Interviewer: The target is the NDUFA2/B8 subunit of NADH:ubiquinone oxidoreductase, the respiratory chain's complex I, from Moesziomyces; the sequence may be one domain of it. The binder is an 82-residue minibinder.
Target sequence: MSANALTRAFPKALKEVRLHLCQTGQASAGARKFLESNYKPIKQSNPDVPFLVREASGTPARAFARFERGVEKRVELDGLSSADVEKKIGELLSSSA
Starting binder sequence: GEEEEKEKVELVSFFLKDLKYVIRKEASEEEAKILIKELDKLFEKVKKAPSEFTEESFLKLRIRFRPYDPFKGFFRRLIFKQ

Predicted structure:
Amino acid sequence: MSANALTRAFPKALKEVRLHLCQTGQASAGARKFLESNYKPIKQSNPDVPFLVREASGTPARAFARFERGVEKRVELDGLSSADVEKKIGELLSSSA
Amino acid sequence: GEEEEKEKVELVSFFLKDLKYVIRKEASEEEAKILIKELDKLFEKVKKAPSEFTEESFLKLRIRFRPYDPFKGFFRRLIFKQ
């Protein structure tokens, strides 16, 4: 497991992370693999930041980060490898509002 | 073994923390207090006897809290290694 933004303290401005994905579709396979490998370390590093996972049939893989003052950022994850998903989510969670 | 039970307790704690977050957002203040107390008591039991918290127990928990549970299958796969 590489040391990156996912295993460090998130910015205090970060209030919530949501990950949407399809439980079975190939386009979400990278996001699912990312989640299986990284959910535990993320929560171990930042247990007080809600990390919500919403699985729905046919849903394109996406991640949302909500920051203070209602600022929300989104990244598209559909079709990406687990490594690319990890990179994009790390960038999302490390960004400031 | 002990490491598997420790991991189960840790993962259940993560699940319950996020479930309580959703309850606070979506239930009335009075109902949220009741439901959160129920979940806190459940977690104390899981900590005392992790082996008694089975996949069936987790399914019953999810049915009980279904209006607030946004996760489909994820925690079951993670906790019980399906």
How does the starting design sit?

Designer: It uses two surfaces. Its first helix lies along a target helix carrying Tyr39, Lys40, Lys43 and Gln44, and reaches strand residues such as Glu16 and Leu52. There, binder Glu7 and Asp18 form salt bridges with the target's Lys40 and Lys43, Lys17 pairs with Asp48, Lys25 pairs with Glu16, and Phe14 packs on Tyr39, Lys43 and Gln44. The second surface is a binder loop, residues 71 to 78, whose Phe71, Phe74, Phe75 and Leu78 cover Leu35, Tyr39, Leu52 and Val53. All of this, structures and binding effects alike, is computed, not measured.

Interviewer: Start in that loop, with Phe74 to Ile. What happens?

Designer: The replacement is predicted to leave binding about unchanged, so the starting design remains the running best. Phe74 packs on the target's Leu35 and Tyr39. Ile74 packs on Leu35 and Arg32 instead, and its backbone hydrogen-bonds to Glu55. Probably one greasy side chain stands in for another here, with the loss of Tyr39 offset by the new contacts.

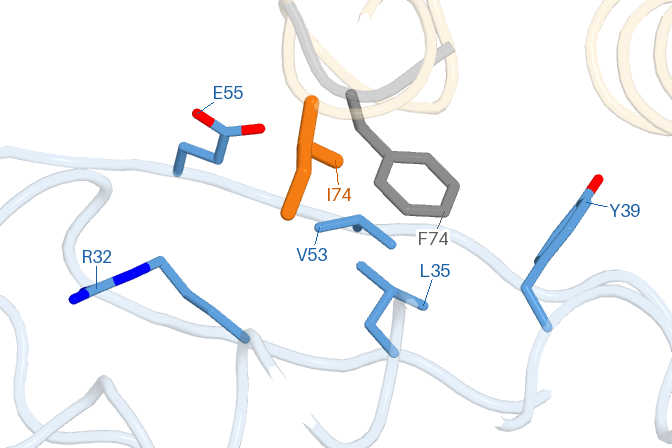
Phe74 to Ile on the binder, with the old side chain gray, the new one orange and the target's Arg32, Leu35, Tyr39, Val53 and Glu55 blue. In every panel, a dashed line is a polar contact in that particular model; the text counts only contacts that most of the models share.

Interviewer: Next, two replacements together: Asp18 to Gly in the helix and Phe71 to Asn in the loop.

Designer: The pair is predicted to diminish binding severely, and neither is kept. In the running best, Asp18 forms a salt bridge with the target's Lys43, hydrogen-bonds to the backbone of Phe51 and packs on Leu52, while Phe71 packs on Leu52 and Val53. The variant's modelled pose can't be trusted, so its new contacts can't be read. Glycine has no side chain to replace the acid and asparagine is polar where Phe71 is greasy, but this step can't say which change does the harm.

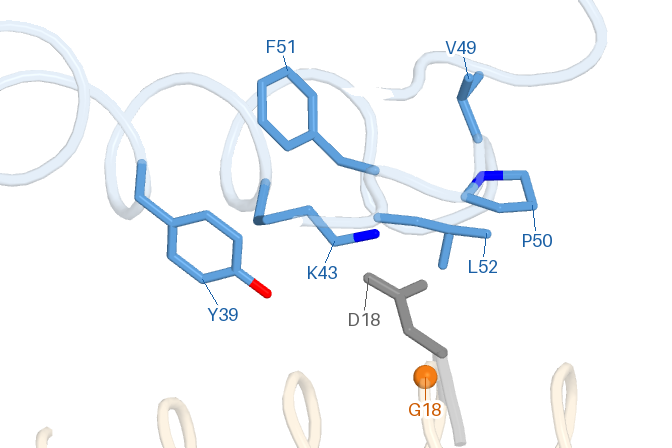
Asp18 to Gly, laid onto the earlier design's pose, near the target's Tyr39, Lys43, Val49, Pro50, Phe51 and Leu52.

Interviewer: Further along the helix, Lys25 to His?

Designer: By the score it is neither superior nor inferior in any clear way, and Lys25 stays. Lys25 forms a salt bridge with the target's Glu16; His25 makes no steady contact with the target. Losing the pair seems to cost little, perhaps because histidine is often uncharged and the bond was worth little to begin with.

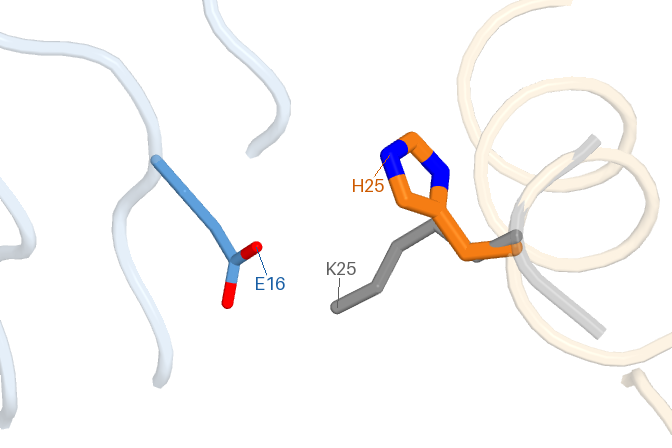
Lys25 to His on the binder's helix, beside the target's Glu16.

Interviewer: Phe14 faces a region rich in lysine. What about Phe14 to Asp?

Designer: Binding is predicted to weaken greatly, so the running best keeps Phe14. That ring packs on the target's Tyr39, Lys43 and Gln44. Asp14 has no reliable modelled pose. The likely reason is that a small charged group can't replace the broad greasy surface of phenylalanine, even with lysines nearby.

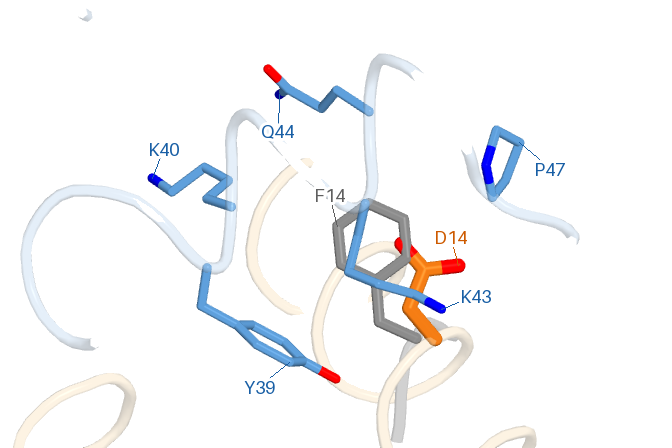
Phe14 to Asp on the binder's helix, near the target's Tyr39, Lys40, Lys43, Gln44 and Pro47.

Interviewer: Then another pair: Glu7 to Gln near the start of the helix, and Gly73 to His in the loop.

Designer: Together they are predicted to make almost no difference, and neither is carried forward. Glu7 packs on the target's Lys40 and forms a salt bridge with it; Gln7 keeps a hydrogen bond to the same lysine. Position 73 only grazes the target's Glu55, whether it is glycine or histidine. The retained hydrogen bond may make up for the lost charge at position 7.

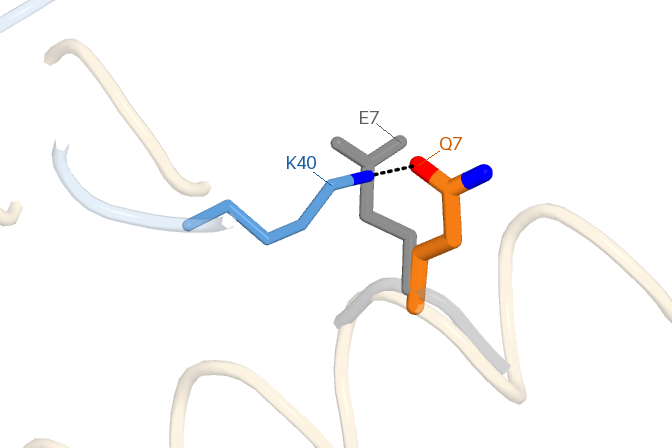
Glu7 to Gln on the binder's helix, beside the target's Lys40.

Interviewer: Phe14 comes up again, this time Phe14 to Glu. Does a longer acid help?

Designer: No, this replacement is inferior by the score, and by a wide margin. The aromatic packing on the target's Tyr39, Lys43 and Gln44 goes, and again no dependable pose replaces it. Since both acids fail, the extra length of glutamate evidently doesn't compensate; the position seems to want a greasy ring rather than a charge.

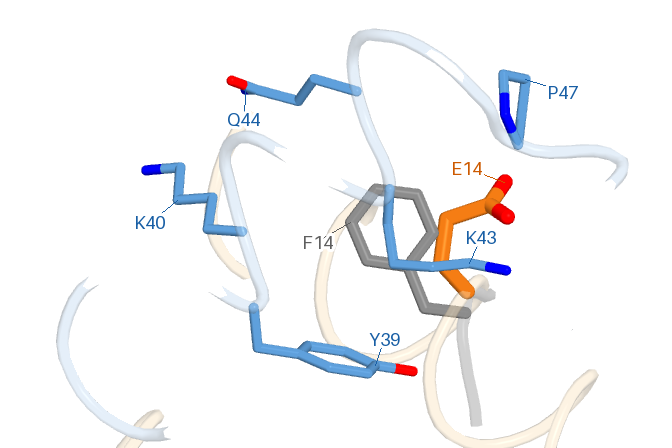
Phe14 to Glu on the binder's helix, near the target's Tyr39, Lys40, Lys43, Gln44 and Pro47.

Interviewer: Back in the loop, Leu78 to Val trims a side chain. Is that noticeable?

Designer: Hardly: predicted binding stays about level, and Leu78 remains in the running best. Leu78 packs on the target's Tyr39, while the shorter Val78 makes only slight contact with it. Elsewhere the backbone of binder Pro70 gains a hydrogen bond to the target's Arg54, which may offset the thinner packing.

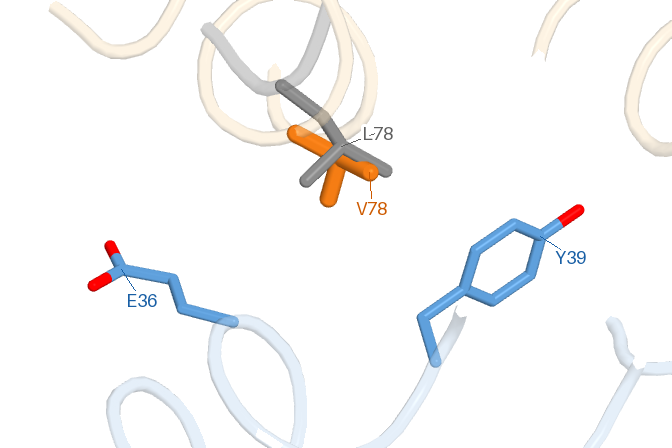
Leu78 to Val in the binder's loop, near the target's Glu36 and Tyr39.

Interviewer: Now Glu10 to Tyr in the helix, with Pro70 to Glu in the loop.

Designer: This pair is predicted to weaken binding drastically, and both original residues stay. Glu10 hydrogen-bonds to the target's Gln44 and packs on it; Pro70 lies lightly against Val53 and Arg54. The variant has no trustworthy pose, so the contacts don't explain the failure. Tyrosine is much bulkier than glutamate, and the second change adds a charge, but the two can't be separated here.

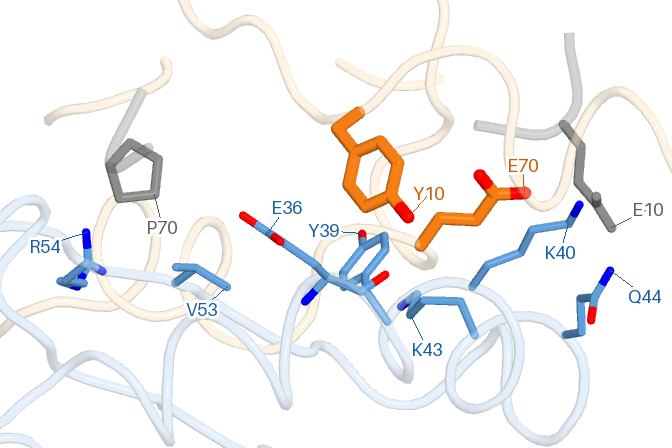
Glu10 to Tyr and Pro70 to Glu, laid onto the earlier design's pose, near the target's Glu36, Tyr39, Lys40, Lys43, Gln44, Val53 and Arg54.

Interviewer: Asp18 alone this time: Asp18 to Thr.

Designer: It is inferior by the score, plainly so, and Asp18 stays. The salt bridge with the target's Lys43 and the hydrogen bond to Phe51's backbone both vanish, leaving Thr18 in faint contact with Tyr39, Phe51 and Leu52. Binder Val22 also loses its packing on Leu52. Threonine is polar but uncharged, so it can't answer the lysine's charge, which is a plausible reason for the drop.

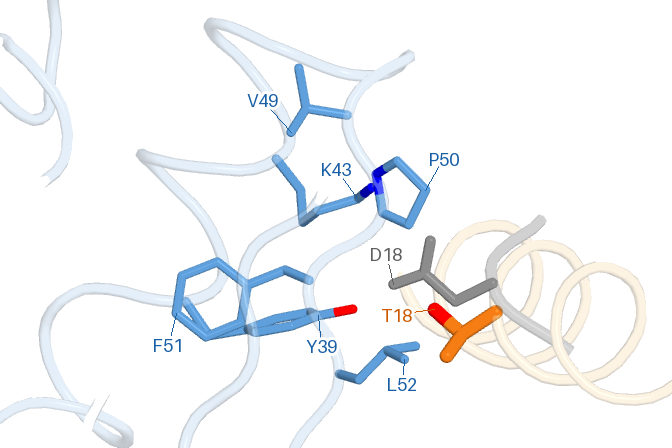
Asp18 to Thr on the binder's helix, near the target's Tyr39, Lys43, Val49, Pro50, Phe51 and Leu52.

Interviewer: What if Glu10 to Asp is combined with Phe74 to Ile?

Designer: Predicted binding holds about steady, and neither replacement is adopted. Asp10 gives up Glu10's contacts with the target's Gln44 and only skims Lys40, perhaps because its side chain is shorter. Ile74 packs on Leu35, loses Tyr39, and has a backbone hydrogen bond to Glu55, much as it does alone. Nothing suggests that the Gln44 contact is essential.

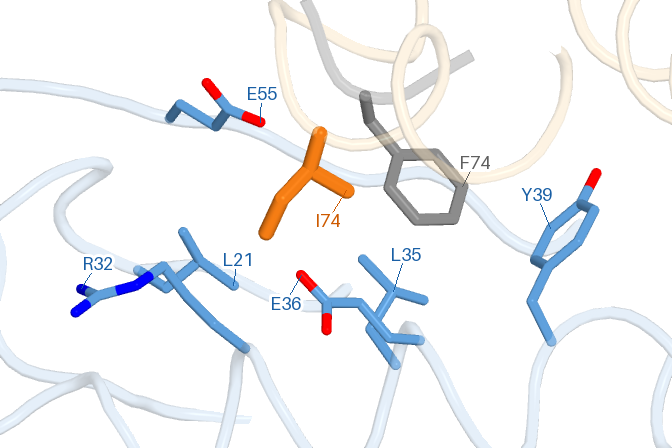
Phe74 to Ile, from the step that also changes Glu10, near the target's Leu21, Arg32, Leu35, Glu36, Tyr39 and Glu55.

Interviewer: Lys17 to Arg keeps the charge. Does the larger group gain anything?

Designer: Nothing clear: the variant is predicted to bind about as well as the running best, which keeps Lys17. Both residues form a salt bridge with the target's Asp48, and Arg17 also packs on Pro47. With the positive charge preserved, that similarity makes sense; the added packing doesn't visibly pay.

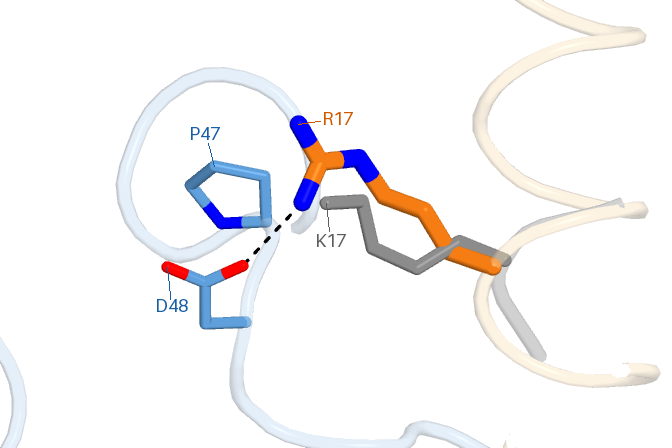
Lys17 to Arg on the binder's helix, beside the target's Pro47 and Asp48.

Interviewer: Phe71 to Glu, now on its own?

Designer: This replacement is predicted to diminish binding clearly, so Phe71 stays. Phe71 packs on the target's Leu52 and Val53, whereas Glu71 holds no steady contact. The pose shifts too: binder Tyr21 loses contacts with Glu16 and Arg66, and Lys72 leaves Glu55, though Asp18 gains a hydrogen bond to Tyr39. A charged side chain probably suits this greasy patch poorly.

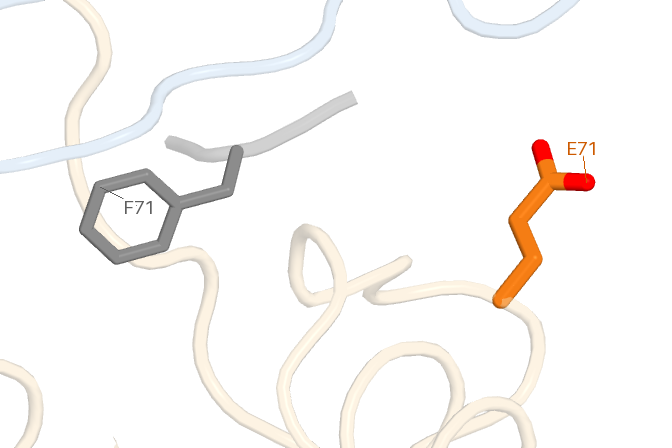
Phe71 to Glu in the binder's loop, with the old binder laid onto the new pose and no target residue close enough to be drawn.

Interviewer: And Tyr21 to Arg, at the middle of the helix's contact surface?

Designer: Binding is predicted to weaken, a plain loss, and Tyr21 remains. Tyr21 hydrogen-bonds to the target's Glu16 and Arg66 and packs on Glu16, Pro50 and Leu52. Arg21 keeps only the packing on Pro50, and binder Lys72 loses its packing on Glu55. Arginine lacks the aromatic ring and brings a positive charge to a site that includes Arg66, which may be why it fits less well.

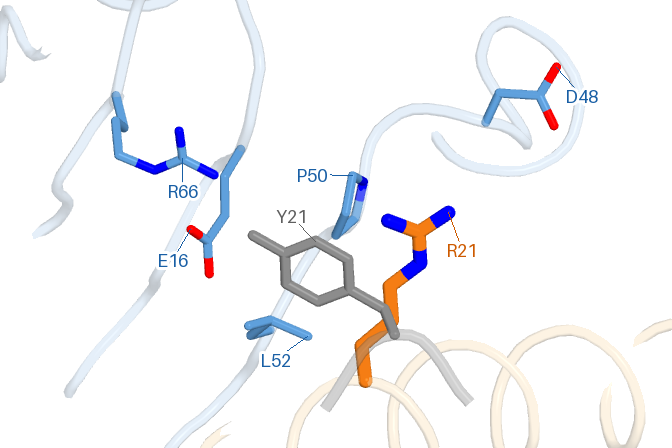
Tyr21 to Arg on the binder's helix, near the target's Glu16, Asp48, Pro50, Leu52 and Arg66.

Interviewer: Glu7 to Gln returns, without a partner. Any different?

Designer: Not appreciably; the prediction is again about even with the running best, and Glu7 stays. Gln7 swaps a salt bridge and packing on the target's Lys40 for a hydrogen bond to it. So a full charge at this position appears useful at most slightly.

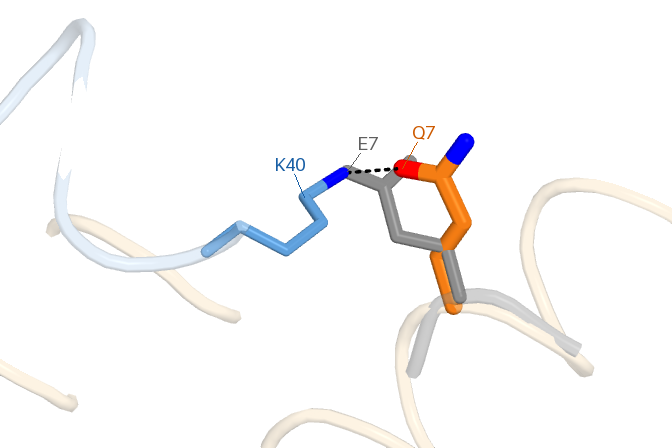
Glu7 to Gln as a lone replacement, beside the target's Lys40.

Interviewer: Next come two loop replacements, Phe75 to Gln and Arg77 to Lys.

Designer: Together they are predicted to boost binding, a plain gain, and both are carried forward into the running best. Phe75 packs on the target's Tyr39; Gln75 moves to Gln23, packing on it with a backbone hydrogen bond. Arg77's salt bridge with Glu55 is lost, and Lys77 has no steady contact. The loop's backbone gains hydrogen bonds, from Pro70 to Arg54 and between Lys72 and Val53, though Tyr21's packing on Leu52 and Lys72's on Glu55 go. The better loop contacts may be the reason, but the two replacements can't be credited separately.

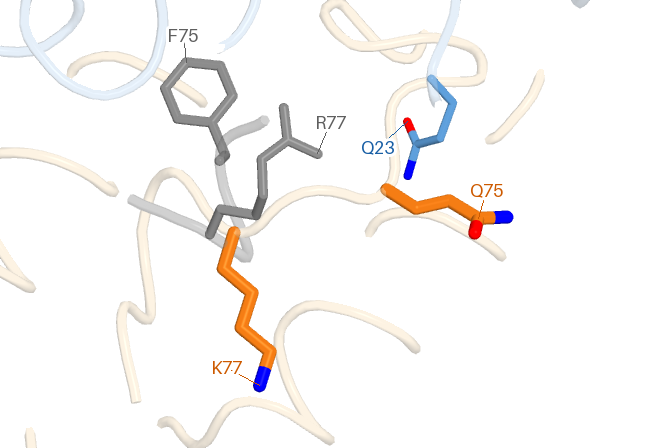
Phe75 to Gln and Arg77 to Lys, with the old binder laid onto the new pose, near the target's Gln23.

Interviewer: With Gln75 and Lys77 in place, what does Gln75 to Glu do?

Designer: It is clearly inferior by the score, so Gln75 stays. Glu75 loses both the packing on the target's Gln23 and the backbone hydrogen bond to it. The neighbouring loop loosens as well: Pro70 loses its bond to Arg54, and Lys72 loses its backbone pairing with Val53 and Glu55. The two side chains are similar in size, so the added negative charge is the likely culprit, though the contacts don't show how it acts.

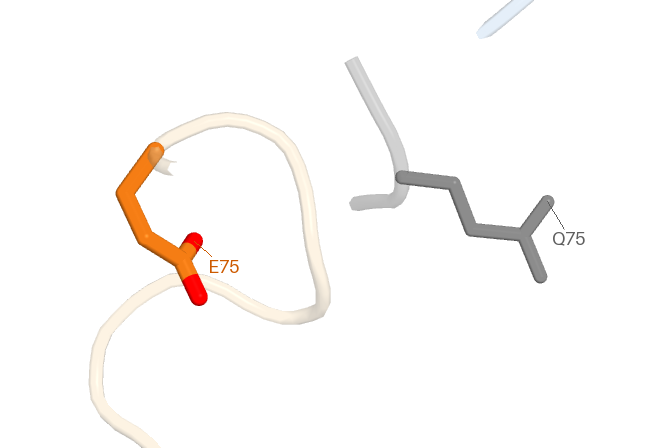
Gln75 to Glu in the binder's loop, with the old binder laid onto the new pose and no target residue close enough to be drawn.

Interviewer: Phe74 once more, now Phe74 to Tyr.

Designer: Binding is predicted to strengthen, again plainly, and Tyr74 joins the running best. In this pose Phe74 packs on the target's Leu21, Arg32, Leu35 and Val53. Tyr74 keeps all of those but Arg32 and adds a hydrogen bond to Glu36, while binder Arg76 gains one to the backbone of Gln23. Tyrosine probably succeeds by keeping the aromatic ring while adding a polar group.

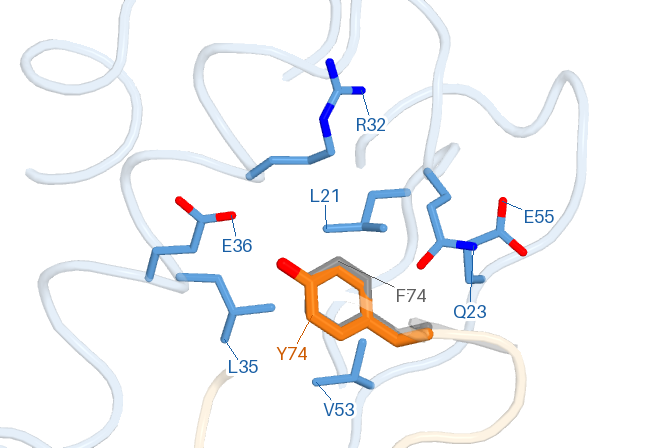
Phe74 to Tyr in the binder's loop, near the target's Leu21, Gln23, Arg32, Leu35, Glu36, Val53 and Glu55.

Interviewer: Then Asp18 to Asn, which removes the charge but hardly changes the size?

Designer: That is predicted to diminish binding heavily, and Asp18 stays. Asn18 still hydrogen-bonds to the target's Lys43 and to the backbone of Phe51, and adds Tyr39, but the salt bridge and the packing on Pro50 are gone. Binder Arg76 also loses its hydrogen bond to Gln23 and its packing on Arg32. The missing negative charge is the likeliest reason, though the contacts don't fully account for so large a drop.

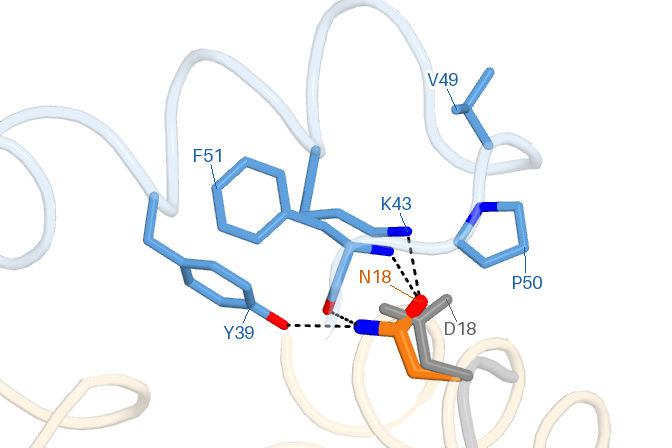
Asp18 to Asn on the binder's helix, near the target's Tyr39, Lys43, Val49, Pro50 and Phe51.

Interviewer: So which design stands as the overall best?

Designer: The one with Tyr74, Gln75 and Lys77, otherwise identical to the start. It is predicted to bind far better than the starting design, with a confidently modelled interface.
Final binder sequence: GEEEEKEKVELVSFFLKDLKYVIRKEASEEEAKILIKELDKLFEKVKKAPSEFTEESFLKLRIRFRPYDPFKGYQRKLIFKQ

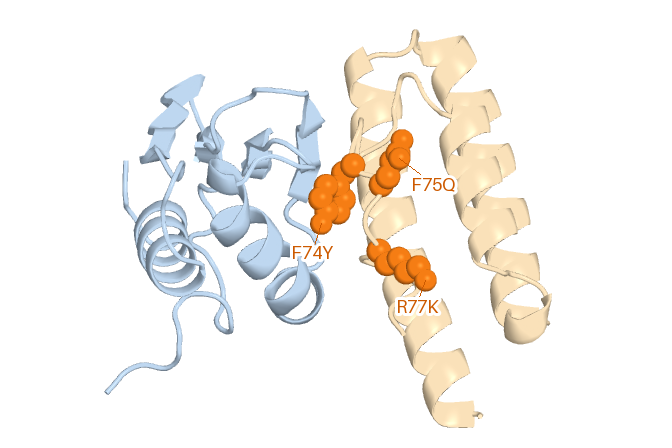
The whole final complex, with the target pale blue, the binder pale orange and the side chains that differ from the start shown as orange spheres.

Interviewer: What, then, does this target want from a binder?

Designer: On the helix, the predictions favor a greasy aromatic at position 14, against the target's Lys43 and Gln44; both acids tried there fail badly. They favor aspartate at 18, facing Lys43 and the backbone of Phe51, since neither threonine nor asparagine replaces it. Tyrosine at 21, between Glu16, Pro50 and Arg66, is preferred to arginine.

In the loop, they favor phenylalanine at 71 over glutamate, next to Val53. At 74, a greasy side chain is enough to hold level, but tyrosine does better, covering Leu21, Leu35 and Val53 while reaching Glu36. At 75, glutamine beside Gln23 is favored over glutamate; its advantage over phenylalanine is less certain, because Lys77 arrived in the same step.

Other positions are forgiving. Gln7, His25, Arg17 and Val78 each score about level with the residue they replace, and Asp10 does no visible harm alongside Ile74. Tyr10 and Glu70 remain in doubt, having failed only together.

What to avoid, then, is putting an acid where the binder needs a greasy ring, or removing the acid that faces Lys43. Keeping a contact isn't enough by itself, either: Asn18 holds its hydrogen bonds and is still predicted to bind much worse.